A helical minibinder for the bacterial phosphocarrier protein HPr

Target sequence: MIEMEVTIQREDGFHARPASEFVKIANKYRSTIYIKRNEKLISGKSILNLMSLALGKGEKLALSIDGEDEEQALEELLGIL

Starting binder, 69 residues: SSRAALYRIIPDDLATMDPRVVARFDDELMAALARGGPAGDALEERVMRRFRVQYDAAVARHRRQQQQQ

The two are predicted to dock like this:
């Protein structure tokens, strides 16, 4: 299991298009992917929930990735944050 | 109820939504973004408008907190 805090680098933050890229990558992997916010776990495979986070540039994203392919998933997800 | 489009009734707190409704929204939005075109653009715009208000509110809260320091 990987738990990691990532700072959003994108100028457009975590809106529809970046969120869809996140989901597309997350769905490529068998790992369970969650985002922790305000003591809650939000599915990283749900674009609607990701967009609802309203995360902007400079804000922190707490990732939780658990599975056989967790390192590969993390590497690719970091590439689009 | 009987005629309401799913994507027009996105509540302020998504945790109150039926998970099956959320999954349907997810599928429709992902498909629209992948397909593009006028119908896809309209769906994307509606969802973006819904969450942009939440984003703007969060930014305003953050700015007020910084000004009080």
């Amino acid at each position: 299991m990987i738990e990691m805090e990532v700072t959003i680098q994108r100028e457009d933050g975590f809106h529809a298009r970046p969120a869809s890229e996140f989901v597309k990558i997350a769905n490529k992997y068998r790992s369970t992917i969650y985002i922790k916010r305000n003591e809650k776990l939000i599915s990283g495979k749900s674009i609607l929930n990701l967009m609802s986070l309203a995360l902007g540039k400079g804000e922190k994203l707490a990732l939780s990735i658990d599975g056989e392919d967790e390192e590969q998933a993390l590497e690719e997800l970091l590439g689009i944050l | 109820s009987s005629r309401a489009a799913l994507y027009r009734i996105i509540p302020d707190d998504l945790a109150t939504m039926d998970p099956r409704v959320v999954a349907r929204f997810d599928d429709e939005l992902m498909a629209a973004l992948a397909r593009g075109g006028p119908a896809g653009d309209a769906l994307e715009e509606r969802v973006m408008r819904r969450f942009r208000v939440q984003y703007d509110a969060a930014v305003a809260r953050h700015r007020r907190q910084q000004q009080q320091q």

The site on HPr comprised two helical stretches, one bearing A16, S20, V23 and K24, the other I47, L48, N49, M51 and S52, with S46 in the loop just before the second. The starting binder met this largely nonpolar surface with L14 from helix 2, F25, L29 and M30 from helix 3, and V47, M48 and F51 from helix 4. Binder D26 and E44 supplied polar contacts.

All structures and effects here came from prediction rather than measurement, and real binding may differ. Each step modified the parent, meaning the best design up to that point, and was compared with it.

Step 1. With D26->K + F51->L engineered into the binder, HPr was predicted to find it a far looser partner. D26 had hydrogen-bonded to target S46 and the backbone of I47 and L48, while F51 lay against target L48, M51 and S52. The variant could not be placed reliably. Lysine reverses the charge and leucine offers less surface than a ring, so either could have contributed. The starting design remained the parent.

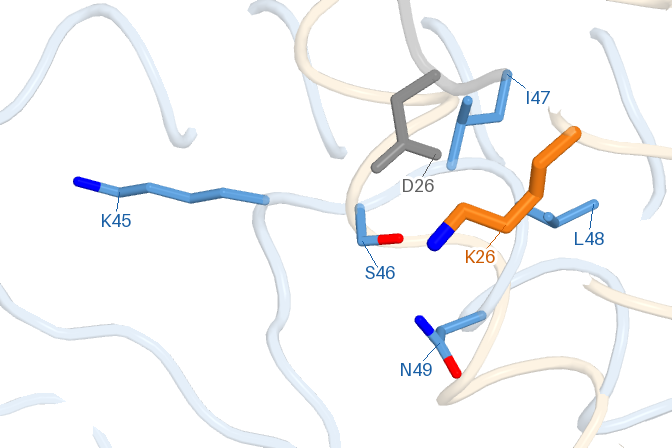
D26->K overlaid on the parent's pose near target K45 to N49, with the old side chain gray, the new one orange and target residues blue. The close-ups each come from a single predicted structure, whose polar contacts are dashed; the text goes by what most predictions agree on, which may be fewer bonds.

Step 2. The predicted effect of V22->Q + D26->V was strongly unfavorable for binding. Binder V22, in helix 3, had only grazed target S46, L48 and N49. No dependable pose emerged, and the pair was dropped. Valine cannot make the side-chain hydrogen bonds of D26, a plausible cause, although the glutamine's share was unknown.

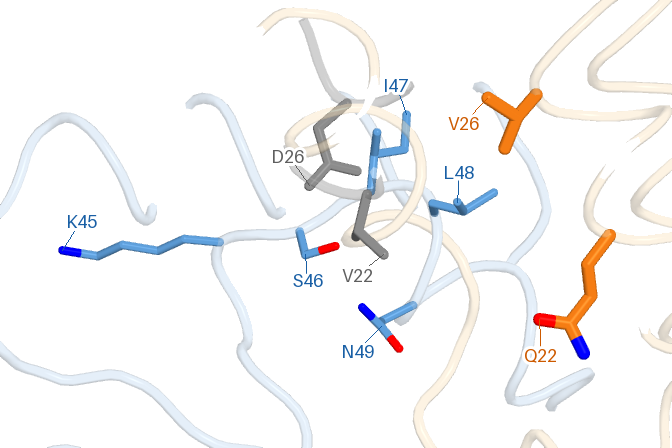
V22->Q + D26->V overlaid on the parent's pose beside target S46, I47, L48 and N49.

Step 3. The L14->N variant was set against the parent, and its modelled binding was inferior. L14 had rested on target L48, N49 and S52, whereas the asparagine's contacts were uncertain. A smaller, polar side chain probably covered target L48 poorly, and leucine was kept.

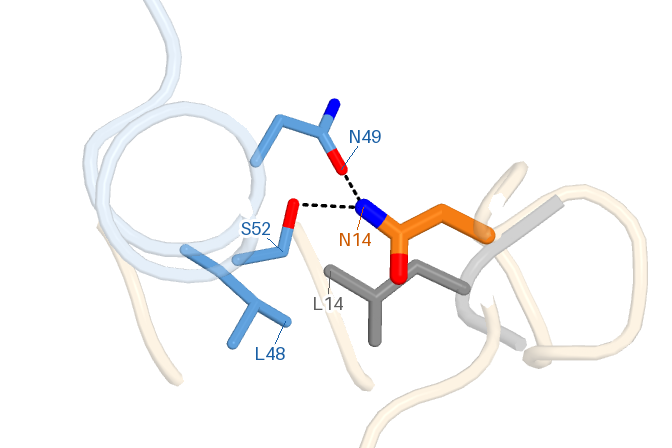
L14->N with target L48, N49 and S52.

Step 4. For L14->N + E44->N, predicted affinity fell far below the parent's. Besides replacing the leucine, this removed the charge that binder E44, in helix 4, had paired with target R17. The complex was again poorly defined. The larger drop than with L14->N alone suggested that the salt bridge helped this parent, which stayed in place.

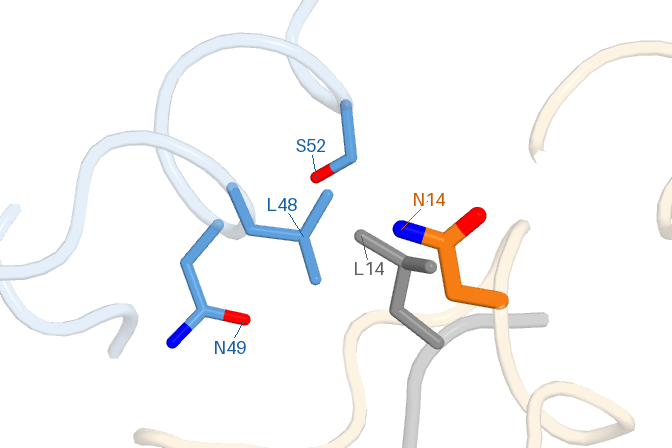
L14->N, from the double substitution, beside target L48, N49 and S52.

Step 5. The binder bearing V47->F + F51->Y underperformed the parent in the prediction and was set aside. Both original residues had touched target M51 from helix 4, and the variant had no trustworthy pose. A new ring at binder position 47 might have crowded that methionine, or the tyrosine hydroxyl might have suited the nonpolar patch poorly.

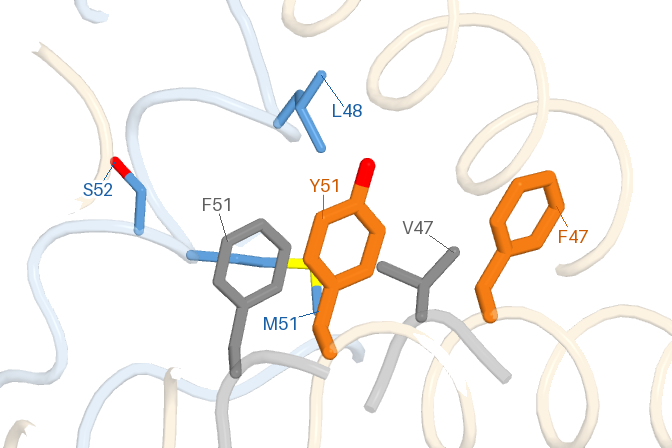
V47->F + F51->Y overlaid on the parent's pose against target L48, M51 and S52.

Step 6. Judged against the parent, D26->Y conferred greatly diminished predicted binding, with no reliable placement. The start of a helix, as at target I47 and L48, exposes backbone NH groups that a carboxylate caps well. Tyrosine's bulky, neutral ring presumably could not take over that role, so aspartate stayed.

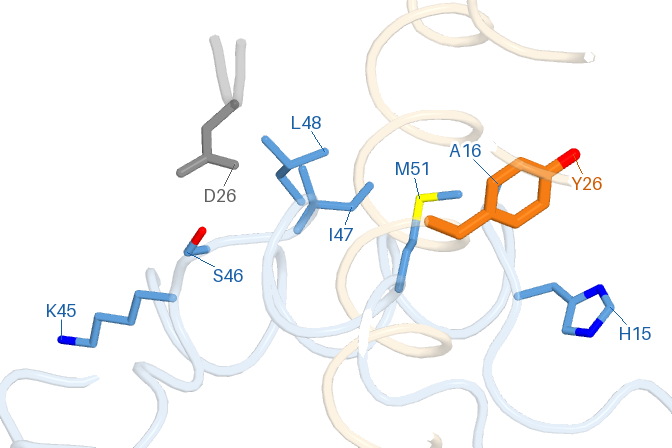
D26->Y overlaid on the parent's pose among target residues including S46, I47, L48 and M51.

Step 7. Given E44->R + F51->V, the binder was expected to be a much looser partner for HPr. An arginine replaced the acid that had paired with target R17, and a small valine replaced the ring on target L48, M51 and S52. With no credible pose, charge repulsion and lost packing were both possible explanations. Neither substitution was kept.

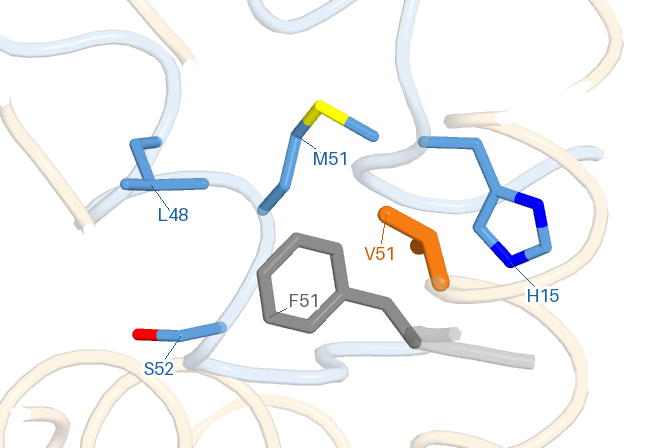
F51->V overlaid on the parent's pose near target H15, L48, M51 and S52.

Step 8. D26->K alone was computed to be strongly unfavorable for binding and was rejected. The model again found no secure pose, so this substitution was enough to account for the loss in step 1. Lysine donates hydrogen bonds, whereas the exposed target backbone probably needed an acceptor.

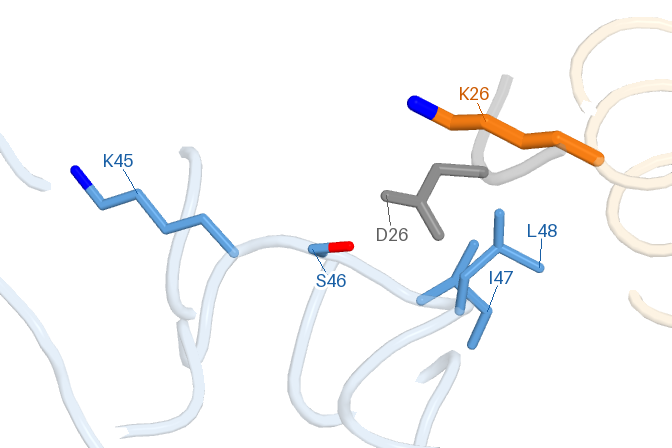
D26->K near target K45, S46, I47 and L48.

Step 9. Set against the parent, the D26->E variant showed far superior predicted binding and became the new parent. Glutamate kept the hydrogen bonds to target S46 and the I47 and L48 backbone, and also packed against L48. The pose shifted, bringing binder Y7 onto target M51, and binder I9 and P11 onto target S52. Binder F25 left target L48, binder V47 left target M51, and the E44 salt bridge disappeared. The longer acid seemed to preserve the cap while allowing a better overall fit.

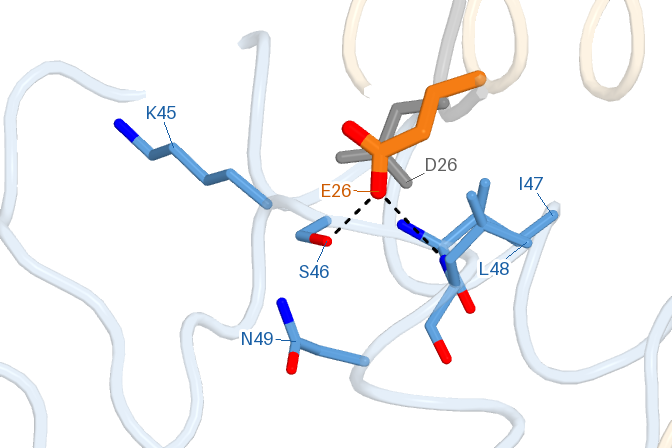
D26->E with target K45, S46, I47, L48 and N49.

Step 10. With E26->D + Q65->R, modelled affinity was sharply diminished. Aspartate kept the hydrogen bonds but gave up the packing on target L48. Binder position 65, late in helix 4, had made no lasting contact, but as arginine it hydrogen-bonded to the backbone of target K57 and touched G58. The pose moved, and binder F51 gained target S52 while Y7, I9 and P11 lost their contacts. That exchange may have been costly, but could not be pinned on one substitution. The E26 design remained the parent.

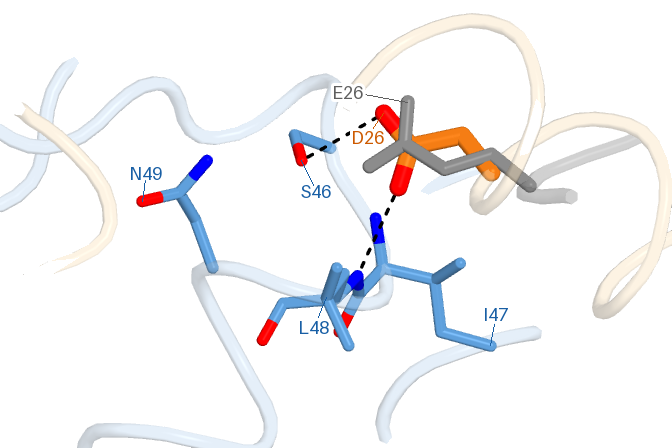
E26->D beside target S46, I47, L48 and N49.

Step 11. The binder bearing A34->Y + M48->W was predicted to underperform the parent by a wide margin. Binder A34, in helix 3, had just brushed target K24, and binder M48 had lain against target M51. Either large ring might have obstructed the fit, but the pose was too uncertain to tell. Both were discarded.

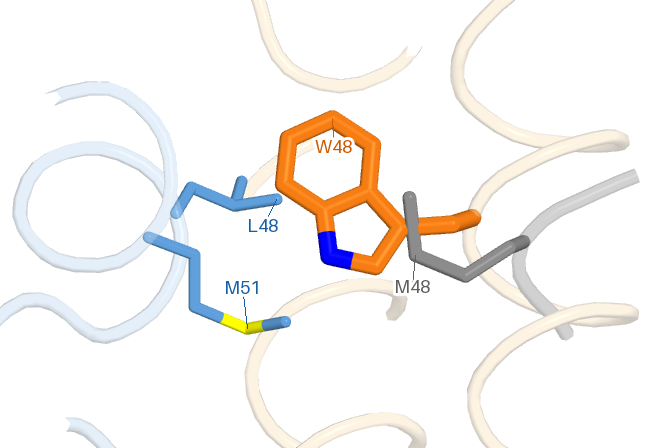
M48->W beside target L48 and M51.

Step 12. Relative to the parent, L14->K + E26->H conferred much weaker computed binding and was not carried forward. One substitution put a charge where leucine had covered target L48 and N49, and the other removed the carboxylate from target S46 and the adjoining backbone. No convincing pose resulted, consistent with earlier losses at both positions.

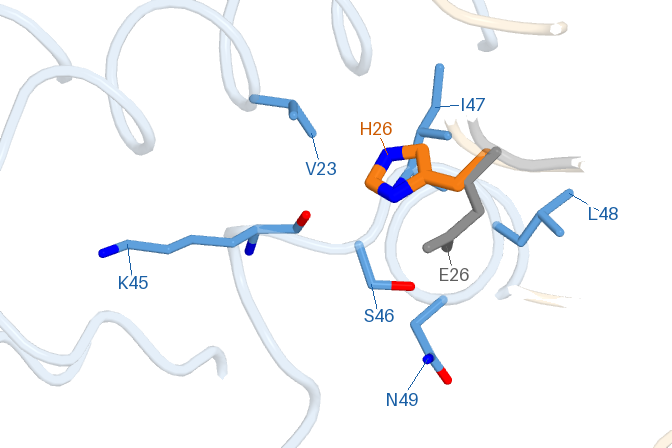
E26->H overlaid on the parent's pose near target V23 and K45 to N49.

Step 13. With E26->D + V53->K built in, HPr was predicted to find the binder a tighter partner, and this became the parent. Aspartate now retained all of glutamate's contacts, and binder V22, L29 and M48 gained packing on target L48. Position 53, in helix 4, had no sustained target contact as either residue. Yet V53->K was now the only difference from the starting design, so the gain over the start belonged to it. Its own contacts did not explain why, though an indirect effect on the binder's helices was conceivable.

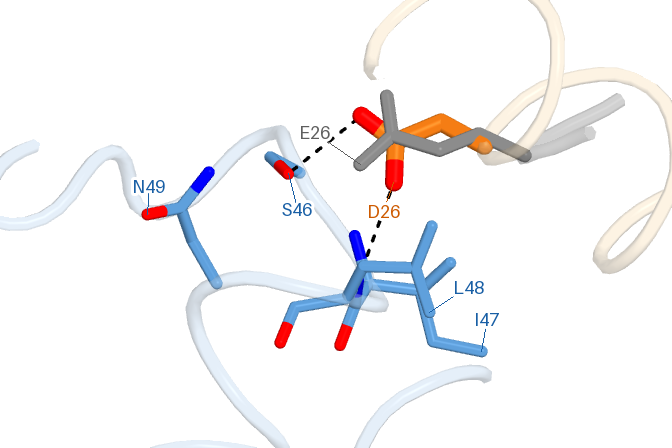
E26->D, from the pair with V53->K, beside target S46, I47, L48 and N49.

Step 14. The expected effect of L29->G + F51->L on binding was heavily unfavorable. Binder L29 had spanned target I47, L48 and M51, and F51 had touched target L48. The variant lacked a reliable pose and was dropped. Glycine removes the side chain and tends to destabilize helices, although the loss of the ring could also have mattered.

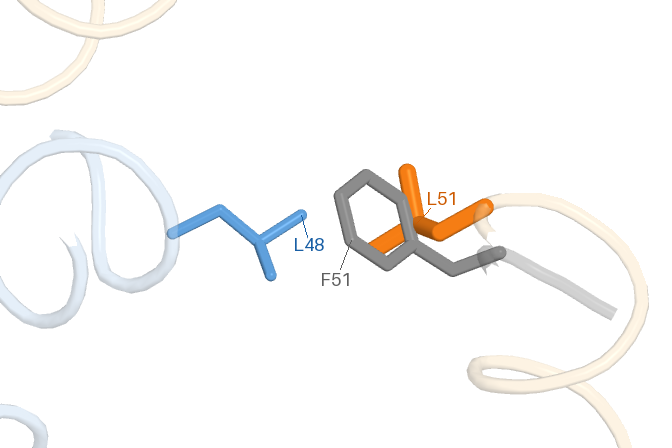
F51->L overlaid on the parent's pose next to target L48.

Step 15. The A58->S variant was compared with the parent, and its predicted binding was essentially indistinguishable. Neither side chain at this helix 4 position stayed in contact with HPr, so the added hydroxyl apparently had little to act on. Alanine was kept.

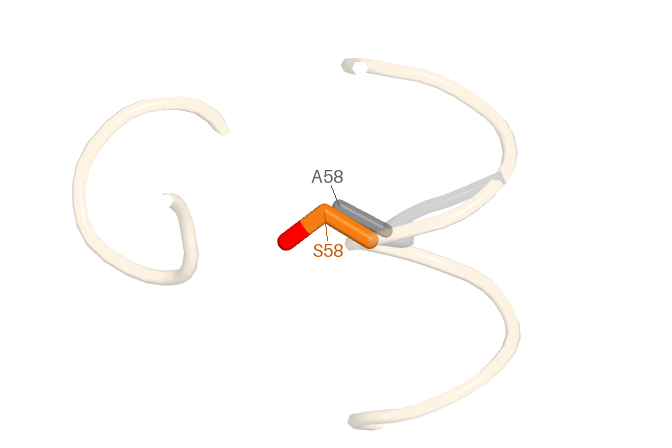
A58->S, with no target residue near enough to draw.

Step 16. Under D26->V, computed affinity dropped far below the parent's, and the pose became unreliable. Unlike step 2, this isolated the valine. It was close to aspartate in size but could not accept hydrogen bonds from target S46 or the backbone, suggesting that filling the space was not enough. D26 stayed.

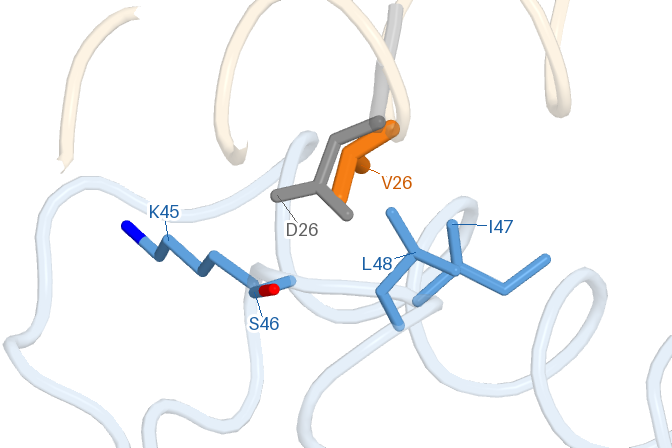
D26->V overlaid on the parent's pose near target K45, S46, I47 and L48.

Step 17. The binder bearing Q54->H performed much like the parent in the model and was not adopted. Neither glutamine nor histidine at this helix 4 position engaged HPr consistently, which probably explained the tolerance.

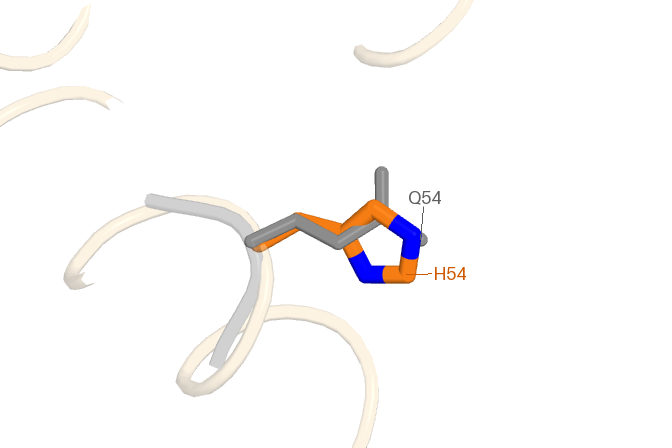
Q54->H, with no target residue within drawing range.

Step 18. Judged against the parent, D26->Y + M30->L conferred greatly reduced predicted binding, and the parent was kept. Binder M30 had reached from helix 3 across target S20, V23, K24 and I47. No well-defined complex was obtained. Since D26->Y alone had been very damaging in step 6, little could be concluded about leucine at position 30.

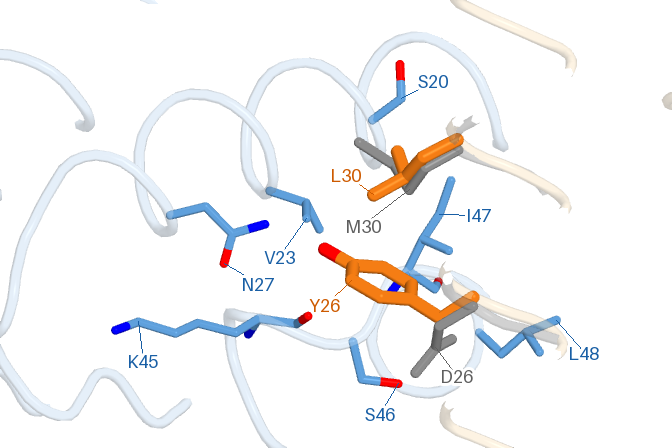
D26->Y + M30->L overlaid on the parent's pose near target S20, V23, S46, I47 and L48.

The best design overall came from step 13. It differed from the start only by V53->K, had a confidently modelled interface, and was predicted to bind far better.

Final sequence: SSRAALYRIIPDDLATMDPRVVARFDDELMAALARGGPAGDALEERVMRRFRKQYDAAVARHRRQQQQQ

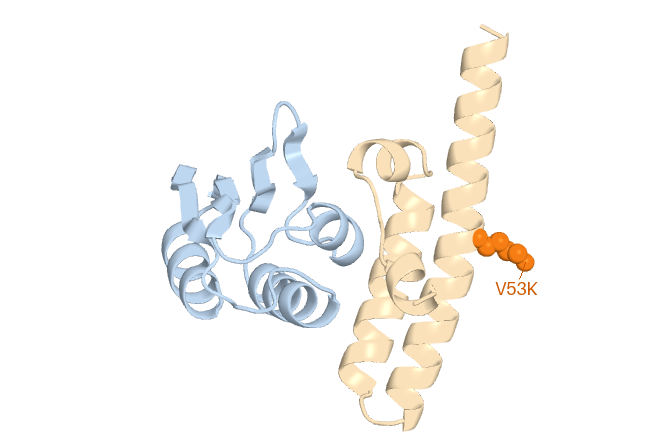
The final complex, with the target pale blue, the binder pale orange and the side chain that differs from the start shown as orange spheres.

Above all, the predictions favored an acid at binder position 26, hydrogen-bonded to target S46 and the backbone of I47 and L48. Aspartate and glutamate both served, depending on the rest of the design, whereas lysine, valine and tyrosine each caused large predicted losses.

Around that anchor, the favored design covered target L48 with nonpolar binder residues L14, V22, L29, M48 and F51, and laid M30 across target S20, V23, K24 and I47. Binder Y7, I9 and P11 met target M51 and S52, as in both improved designs. Binder Y7 and L33 touched target A16, and binder D12 formed a salt bridge with target K40, while the starting salt bridge to R17 appeared dispensable in this pose. Away from the interface, the predictions favored lysine at position 53 and tolerated modest changes at 54 and 58.

The predictions argued against losing the acid at 26 or placing asparagine at 14. They also disfavored replacing F51, putting glycine at 29, and adding rings at 34, 47 or 48, though those substitutions were tested only in pairs and that advice is less certain.